Biochemist: The nanobody covers a mostly helical surface on its target, an N-terminal domain-containing protein from Bacteroidales.

The target sequence is METTAKKQISERQLSVIREKRNRLKEISAPFKALVKDGEINTINQGLTALYASQGHSDLKTLRQWNEAGKRVKKGEHALLLWGKPKGRKRREQPEDGREVDSLDFFPICFVFSVDQVEDRRA

The starting nanobody is QVQLVESGGGLVQTGDSLRLSCAASGRLELVYNEGWFRQAPGKERELVAAINLIKGSTYYADFAKGRFTISRDNAKNMLYLRMSSLKPEDTAVYYCAAGRSPRIPTRPEEYNYWGQGTQVTVSS

Predicted structure:
Amino acid sequence: METTAKKQISERQLSVIREKRNRLKEISAPFKALVKDGEINTINQGLTALYASQGHSDLKTLRQWNEAGKRVKKGEHALLLWGKPKGRKRREQPEDGREVDSLDFFPICFVFSVDQVEDRRA
Amino acid sequence: QVQLVESGGGLVQTGDSLRLSCAASGRLELVYNEGWFRQAPGKERELVAAINLIKGSTYYADFAKGRFTISRDNAKNMLYLRMSSLKPEDTAVYYCAAGRSPRIPTRPEEYNYWGQGTQVTVSS
């Protein structure tokens, strides 16, 4: 039945998003200390610099690249940034007593560098 | 698999200049610092210069200040050490290294990736 297949795809998609978020938290952890100490201004500043050191520059979303006449090359994977939170920023305390990471209130922003895109052909 | 490969070493005369290069052949994960170490015979490996990839700040050992310049080409994923006014005491094997600390570490054991080294010999 299609309902069962859609549930499996949805659970698979949620697992992938959770994995990406955990990875982004891991990458972000050293930058939290640098922000706290005033050595960089934002965690995204640190992430952007890290990606630049790997040869990734000019980060844009897929929509922004499409608007610039570009498309993502086959096989490329998005780089991760923290997006803007929506609505109220007040944190709900989890009822299971687990610690709340402040990054849990930020959505993931998916971006690609200029090296991951190519001109769209006419 | 990350591999660091140094090049540009050789035999030079006192007062000469030399530029060392370090290429990374793969993805460096969670690397925030890169640097150059050297080891002369019978001595311990010592930091020459390092660069923080996040802030762009640099560190130089006292013996390197004013003579050596560390730089990086992010597009080529290349690290460089330009050495000028070379002296016989600069004779050593020079190593490229990369580290996961968010701040520049000065001790070799705090670096996670290493090249095989390139020999620099400065004759009198």

Numbering runs sequentially along each chain, with no antibody scheme. What lies on that surface?

Structural biologist: The target offers hydrophobic I27, P30, F31, L34 and L50, along with charged R23, E26, D37 and E39 and a polar stretch at S53 and Q54. All three CDRs and part of the framework touch it. The structures and effects we discuss are all computed, and none is confirmed by experiment. Each design is compared with the template, meaning the best one so far.

Biochemist: What does the swap N33G in CDR1 do?

Structural biologist: It is expected to enhance affinity, so this design becomes the template. Neither asparagine nor glycine holds a steady contact with the target, which leaves the gain unexplained. Glycine might let the loop settle differently beside the binder's Y32, which meets the target's P30, F31 and L50, but that is conjecture.

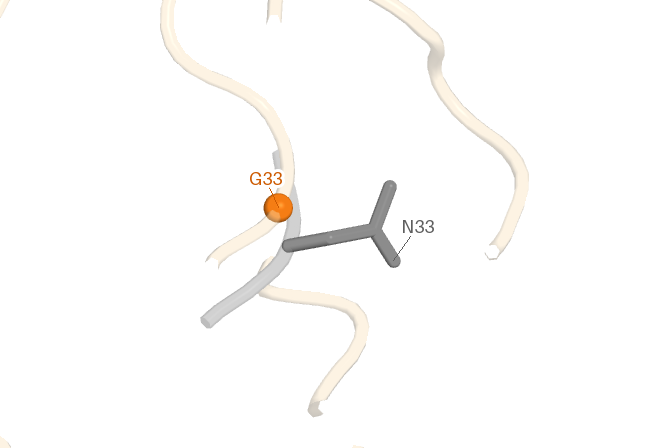
The N33G site, with no target residue near enough to draw; close-ups show the old side chain gray, the new one orange and target residues blue. Throughout, dashed lines are the polar contacts of just the one model drawn; the discussion ignores those that don't recur across predictions.

Biochemist: And T106V, in CDR3?

Structural biologist: Predicted affinity is essentially unchanged, and the template keeps threonine. Valine replaces a hydroxyl with a methyl, but neither side chain engages the target steadily.

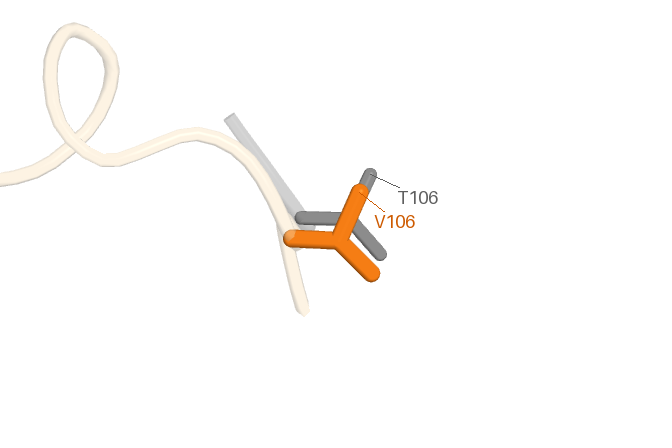
The T106V site, with no target residue close enough to show.

Biochemist: In the same loop, what about R103N?

Structural biologist: That is expected to reduce affinity sharply, so arginine stays. It lies against the target's L34 and forms salt bridges with D37 and E39. Asparagine only grazes L34, and is probably too short to cover the leucine or reach either carboxylate.

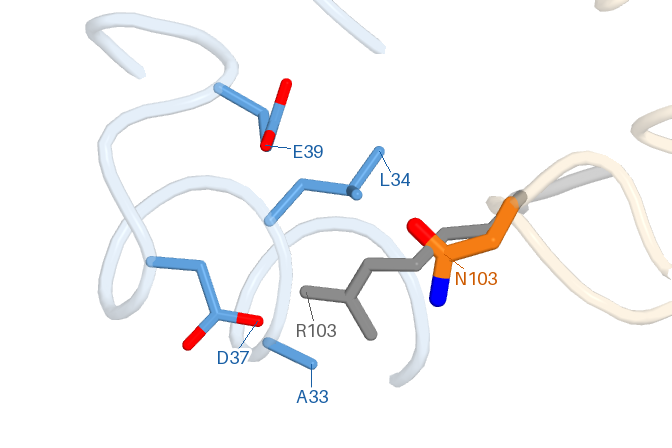
R103N beside the target's A33, L34, D37 and E39.

Biochemist: How does E29I in CDR1 fare?

Structural biologist: No real change in affinity is expected, and the swap is not kept. Glutamate's salt bridge to the target's R23 gives way to nonpolar contacts with I27, L50 and Y51. The binder's N74 also gains a hydrogen bond between its backbone and that of the target's G55. The gains and the loss may simply cancel.

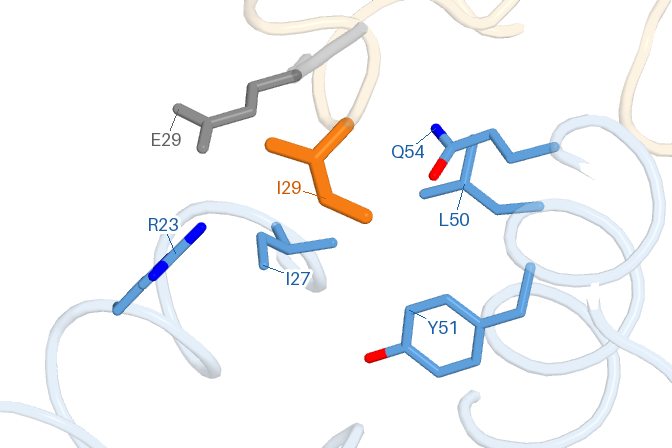
E29I with the target's R23, I27, L50, Y51 and Q54.

Biochemist: What happens with R103Y?

Structural biologist: Affinity is expected to hold about level, so the template stands. Tyrosine keeps the contact with the target's L34 and hydrogen-bonds to D37, in place of arginine's salt bridges. Set beside asparagine, this suggests that reach and a polar tip matter more here than positive charge.

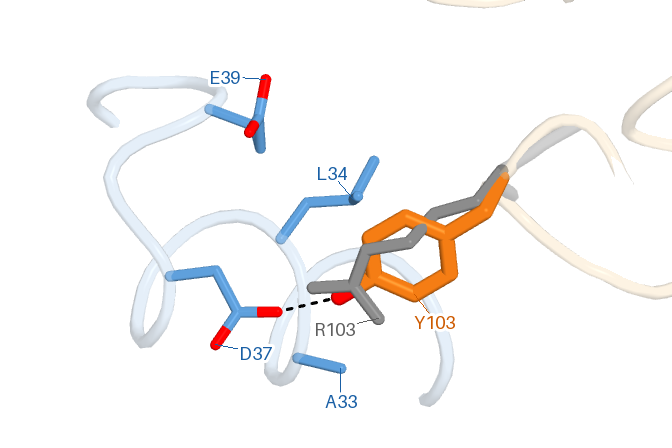
R103Y near the target's A33, L34, D37 and E39.

Biochemist: Moving to CDR2, what does K55L do?

Structural biologist: This swap is expected to enhance affinity, and it joins N33G in the template. Leucine gives up lysine's salt bridge with the target's E39 but still rests against that residue. Elsewhere, the binder's E29 now touches the target's I27, and the binder's N74 gains the backbone hydrogen bond to the target's G55. An exposed salt bridge can be worth little, since water competes for both partners, and leucine may seat the binder better overall.

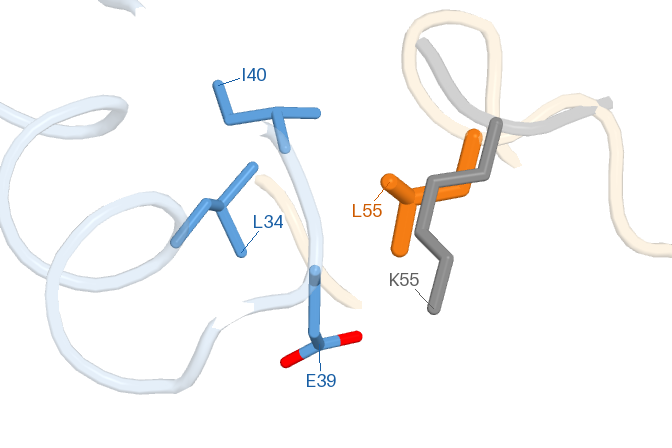
K55L alongside the target's L34, E39 and I40.

Biochemist: And next door, I54L?

Structural biologist: A large drop in affinity is expected, and isoleucine remains. It nestles against the target's F31 and L50, whereas with leucine the prediction cannot place the binder reliably. The two are isomers that differ in where they branch, so I infer that this spot is sensitive to shape, though no trustworthy contacts show how.

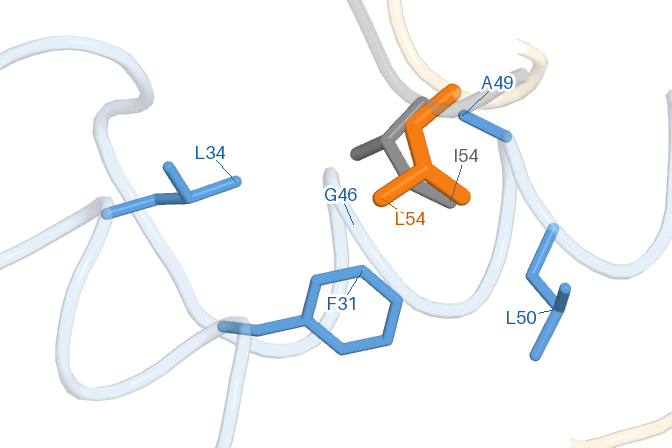
I54L with the target's F31, L34, G46, A49 and L50.

Biochemist: What comes of L55E?

Structural biologist: It is expected to reduce affinity greatly, so leucine stays. Glutamate has no steady contact where leucine touches the target's E39, and the binder's L30 loses the target's I27 as well. Repulsion between the new carboxylate and E39 is a plausible cause.

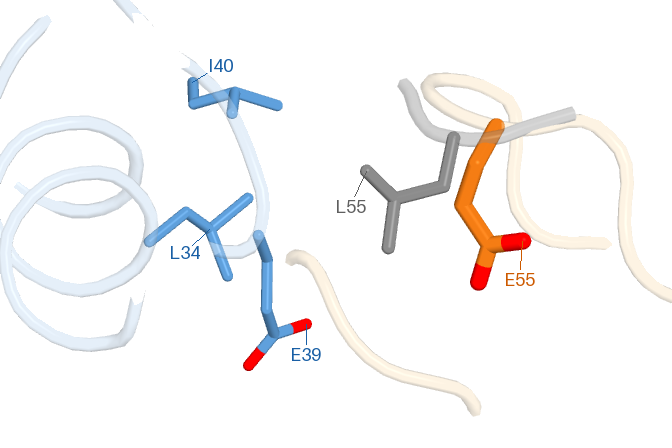
L55E next to the target's L34, E39 and I40.

Biochemist: Back in CDR1, how about R27S?

Structural biologist: The expected effect on affinity is negligible, and the template is unchanged. The binder's arginine sits near the like-charged R23 of the target, while serine makes no lasting contact. Removing that pairing brings no evident benefit, perhaps because flexible, solvated arginines repel only weakly.

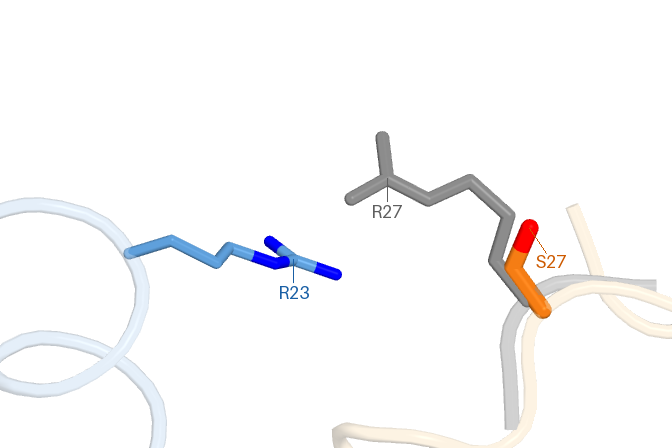
R27S and the target's R23.

Biochemist: And L55Y in CDR2?

Structural biologist: Affinity is expected to fall steeply, so the swap is dropped. Leucine leans on the target's E39, but the tyrosine design has no dependable predicted placement. The rigid ring may be too bulky for a site that accepts leucine or flexible lysine, although contacts cannot confirm that.

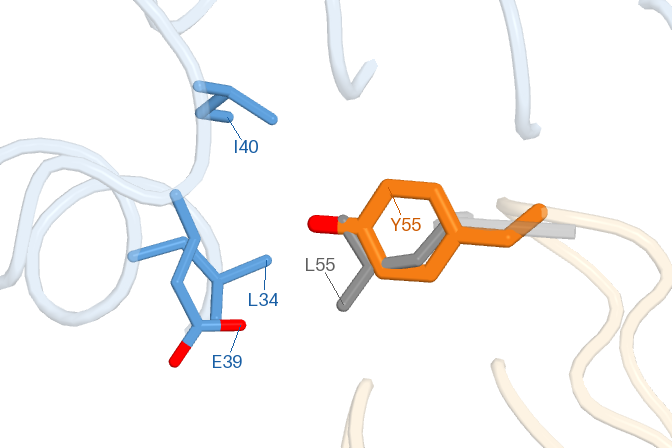
L55Y with the target's L34, E39 and I40.

Biochemist: What does E29L do in CDR1?

Structural biologist: It leaves expected affinity about where it is, and glutamate stays. In this template, glutamate touches the target's I27, and leucine adds L50 and Y51. As with isoleucine, a wider hydrophobic footprint brings no clear predicted gain, so the position seems permissive.

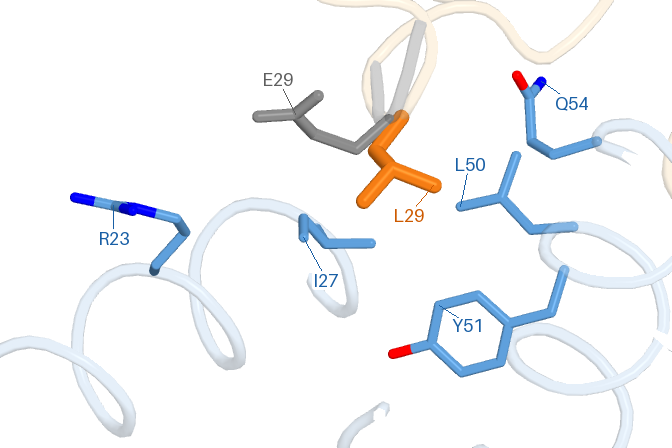
E29L among the target's R23, I27, L50, Y51 and Q54.

Biochemist: How does R103Y fare now that the template carries K55L?

Structural biologist: Again, little change in affinity is expected, and arginine is retained. Tyrosine still covers the target's L34 and trades the salt bridges with D37 and E39 for a hydrogen bond to D37. It looks like a workable substitute in both backgrounds.

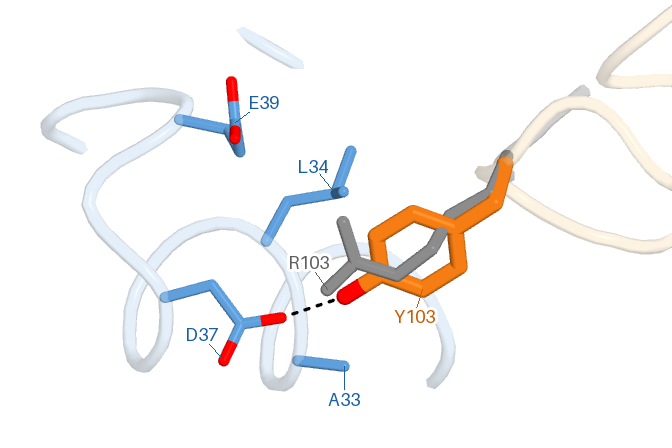
R103Y on the K55L template, with the target's A33, L34, D37 and E39.

Biochemist: What about I54F in CDR2?

Structural biologist: That design is expected to reduce affinity by a wide margin, and it is set aside. Phenylalanine keeps isoleucine's contacts with the target's F31 and L50 and adds L34 and A49. Yet the binder's E29 loses the target's I27, its L55 loses E39, and its N74 loses a hydrogen bond to the backbone of A52. The ring may wedge the partners apart. Together with I54L, this points to a need for isoleucine's particular shape.

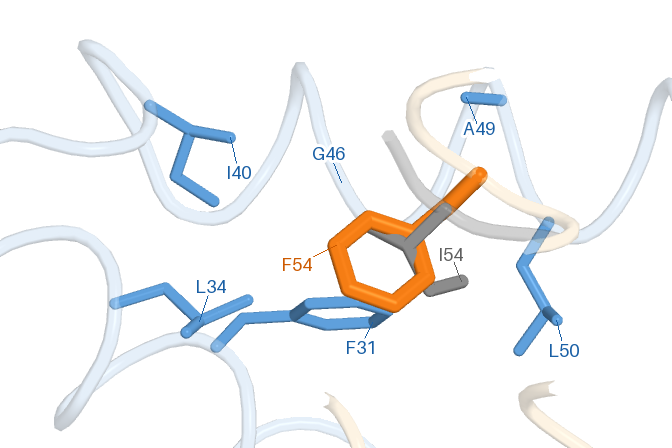
I54F amid the target's F31, L34, I40, G46, A49 and L50.

Biochemist: And L30E in CDR1?

Structural biologist: We expect it to reduce affinity, though less severely, so leucine is kept. It lies across the target's E26 and I27, while glutamate holds on to neither, and the binder's E29 also slips off I27. A carboxylate probably makes a poor neighbour for both an acid and a hydrophobic side chain.

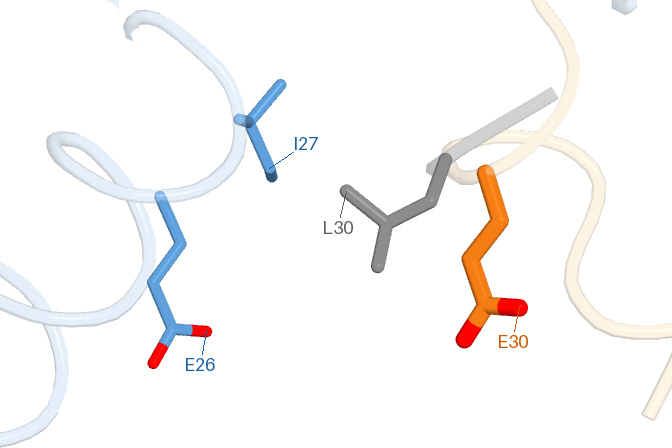
L30E beside the target's E26 and I27.

Biochemist: What is the effect of L53A in CDR2?

Structural biologist: A major loss of affinity is expected, and the template keeps leucine. That side chain rests on the target's S53, and with alanine the binder's position becomes uncertain. So modest a contact hardly explains the size of the effect; leucine may also support the shape of CDR2.

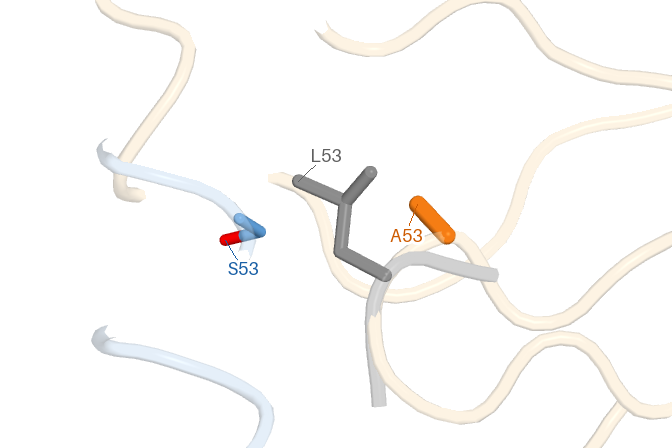
L53A with the target's S53.

Biochemist: Which design comes out best overall?

Structural biologist: N33G/K55L, which is expected to enhance affinity greatly over the start and has a confidently predicted interface.

Its sequence is QVQLVESGGGLVQTGDSLRLSCAASGRLELVYGEGWFRQAPGKERELVAAINLILGSTYYADFAKGRFTISRDNAKNMLYLRMSSLKPEDTAVYYCAAGRSPRIPTRPEEYNYWGQGTQVTVSS

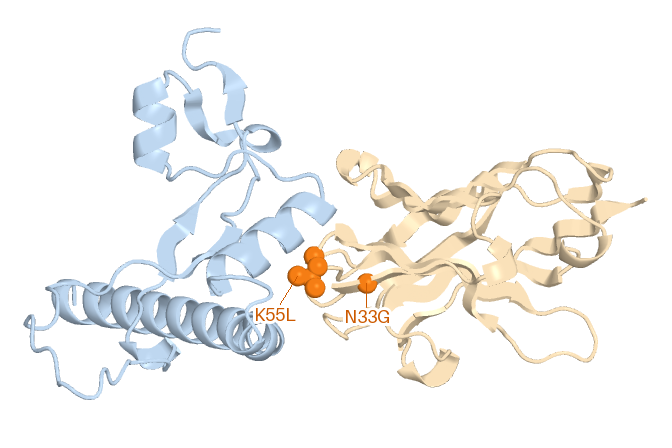
The whole final complex, with the target pale blue, the binder pale orange and the changed positions, N33G/K55L, as orange spheres.

Biochemist: So what does this target want from a binder?

Structural biologist: The predictions favor closely fitted aliphatic side chains in CDR2: leucine at 53 against the target's S53, isoleucine at 54 against F31 and L50, and leucine at 55 beside E39. In CDR1 they favor leucine at 30, over the target's E26 and I27, and glycine at 33, for reasons the contacts leave open. Binder position 103 appears to need a long side chain with a polar tip, arginine or tyrosine, spanning the target's L34 and reaching D37.

The binder's L28, Y32, R72, N74 and P102 also contact the target, but no swap tests their importance. Its positions 27, 29 and 106 tolerate the swaps tried, without clear benefit.

The predictions argue against glutamate at binder positions 30 and 55, near the target's acids, against aromatic rings at 54 and 55, and against shortening 53 or 103. Even leucine is a poor stand-in for isoleucine at 54. On this surface, they favor a side chain that fits over one that merely touches more of the target.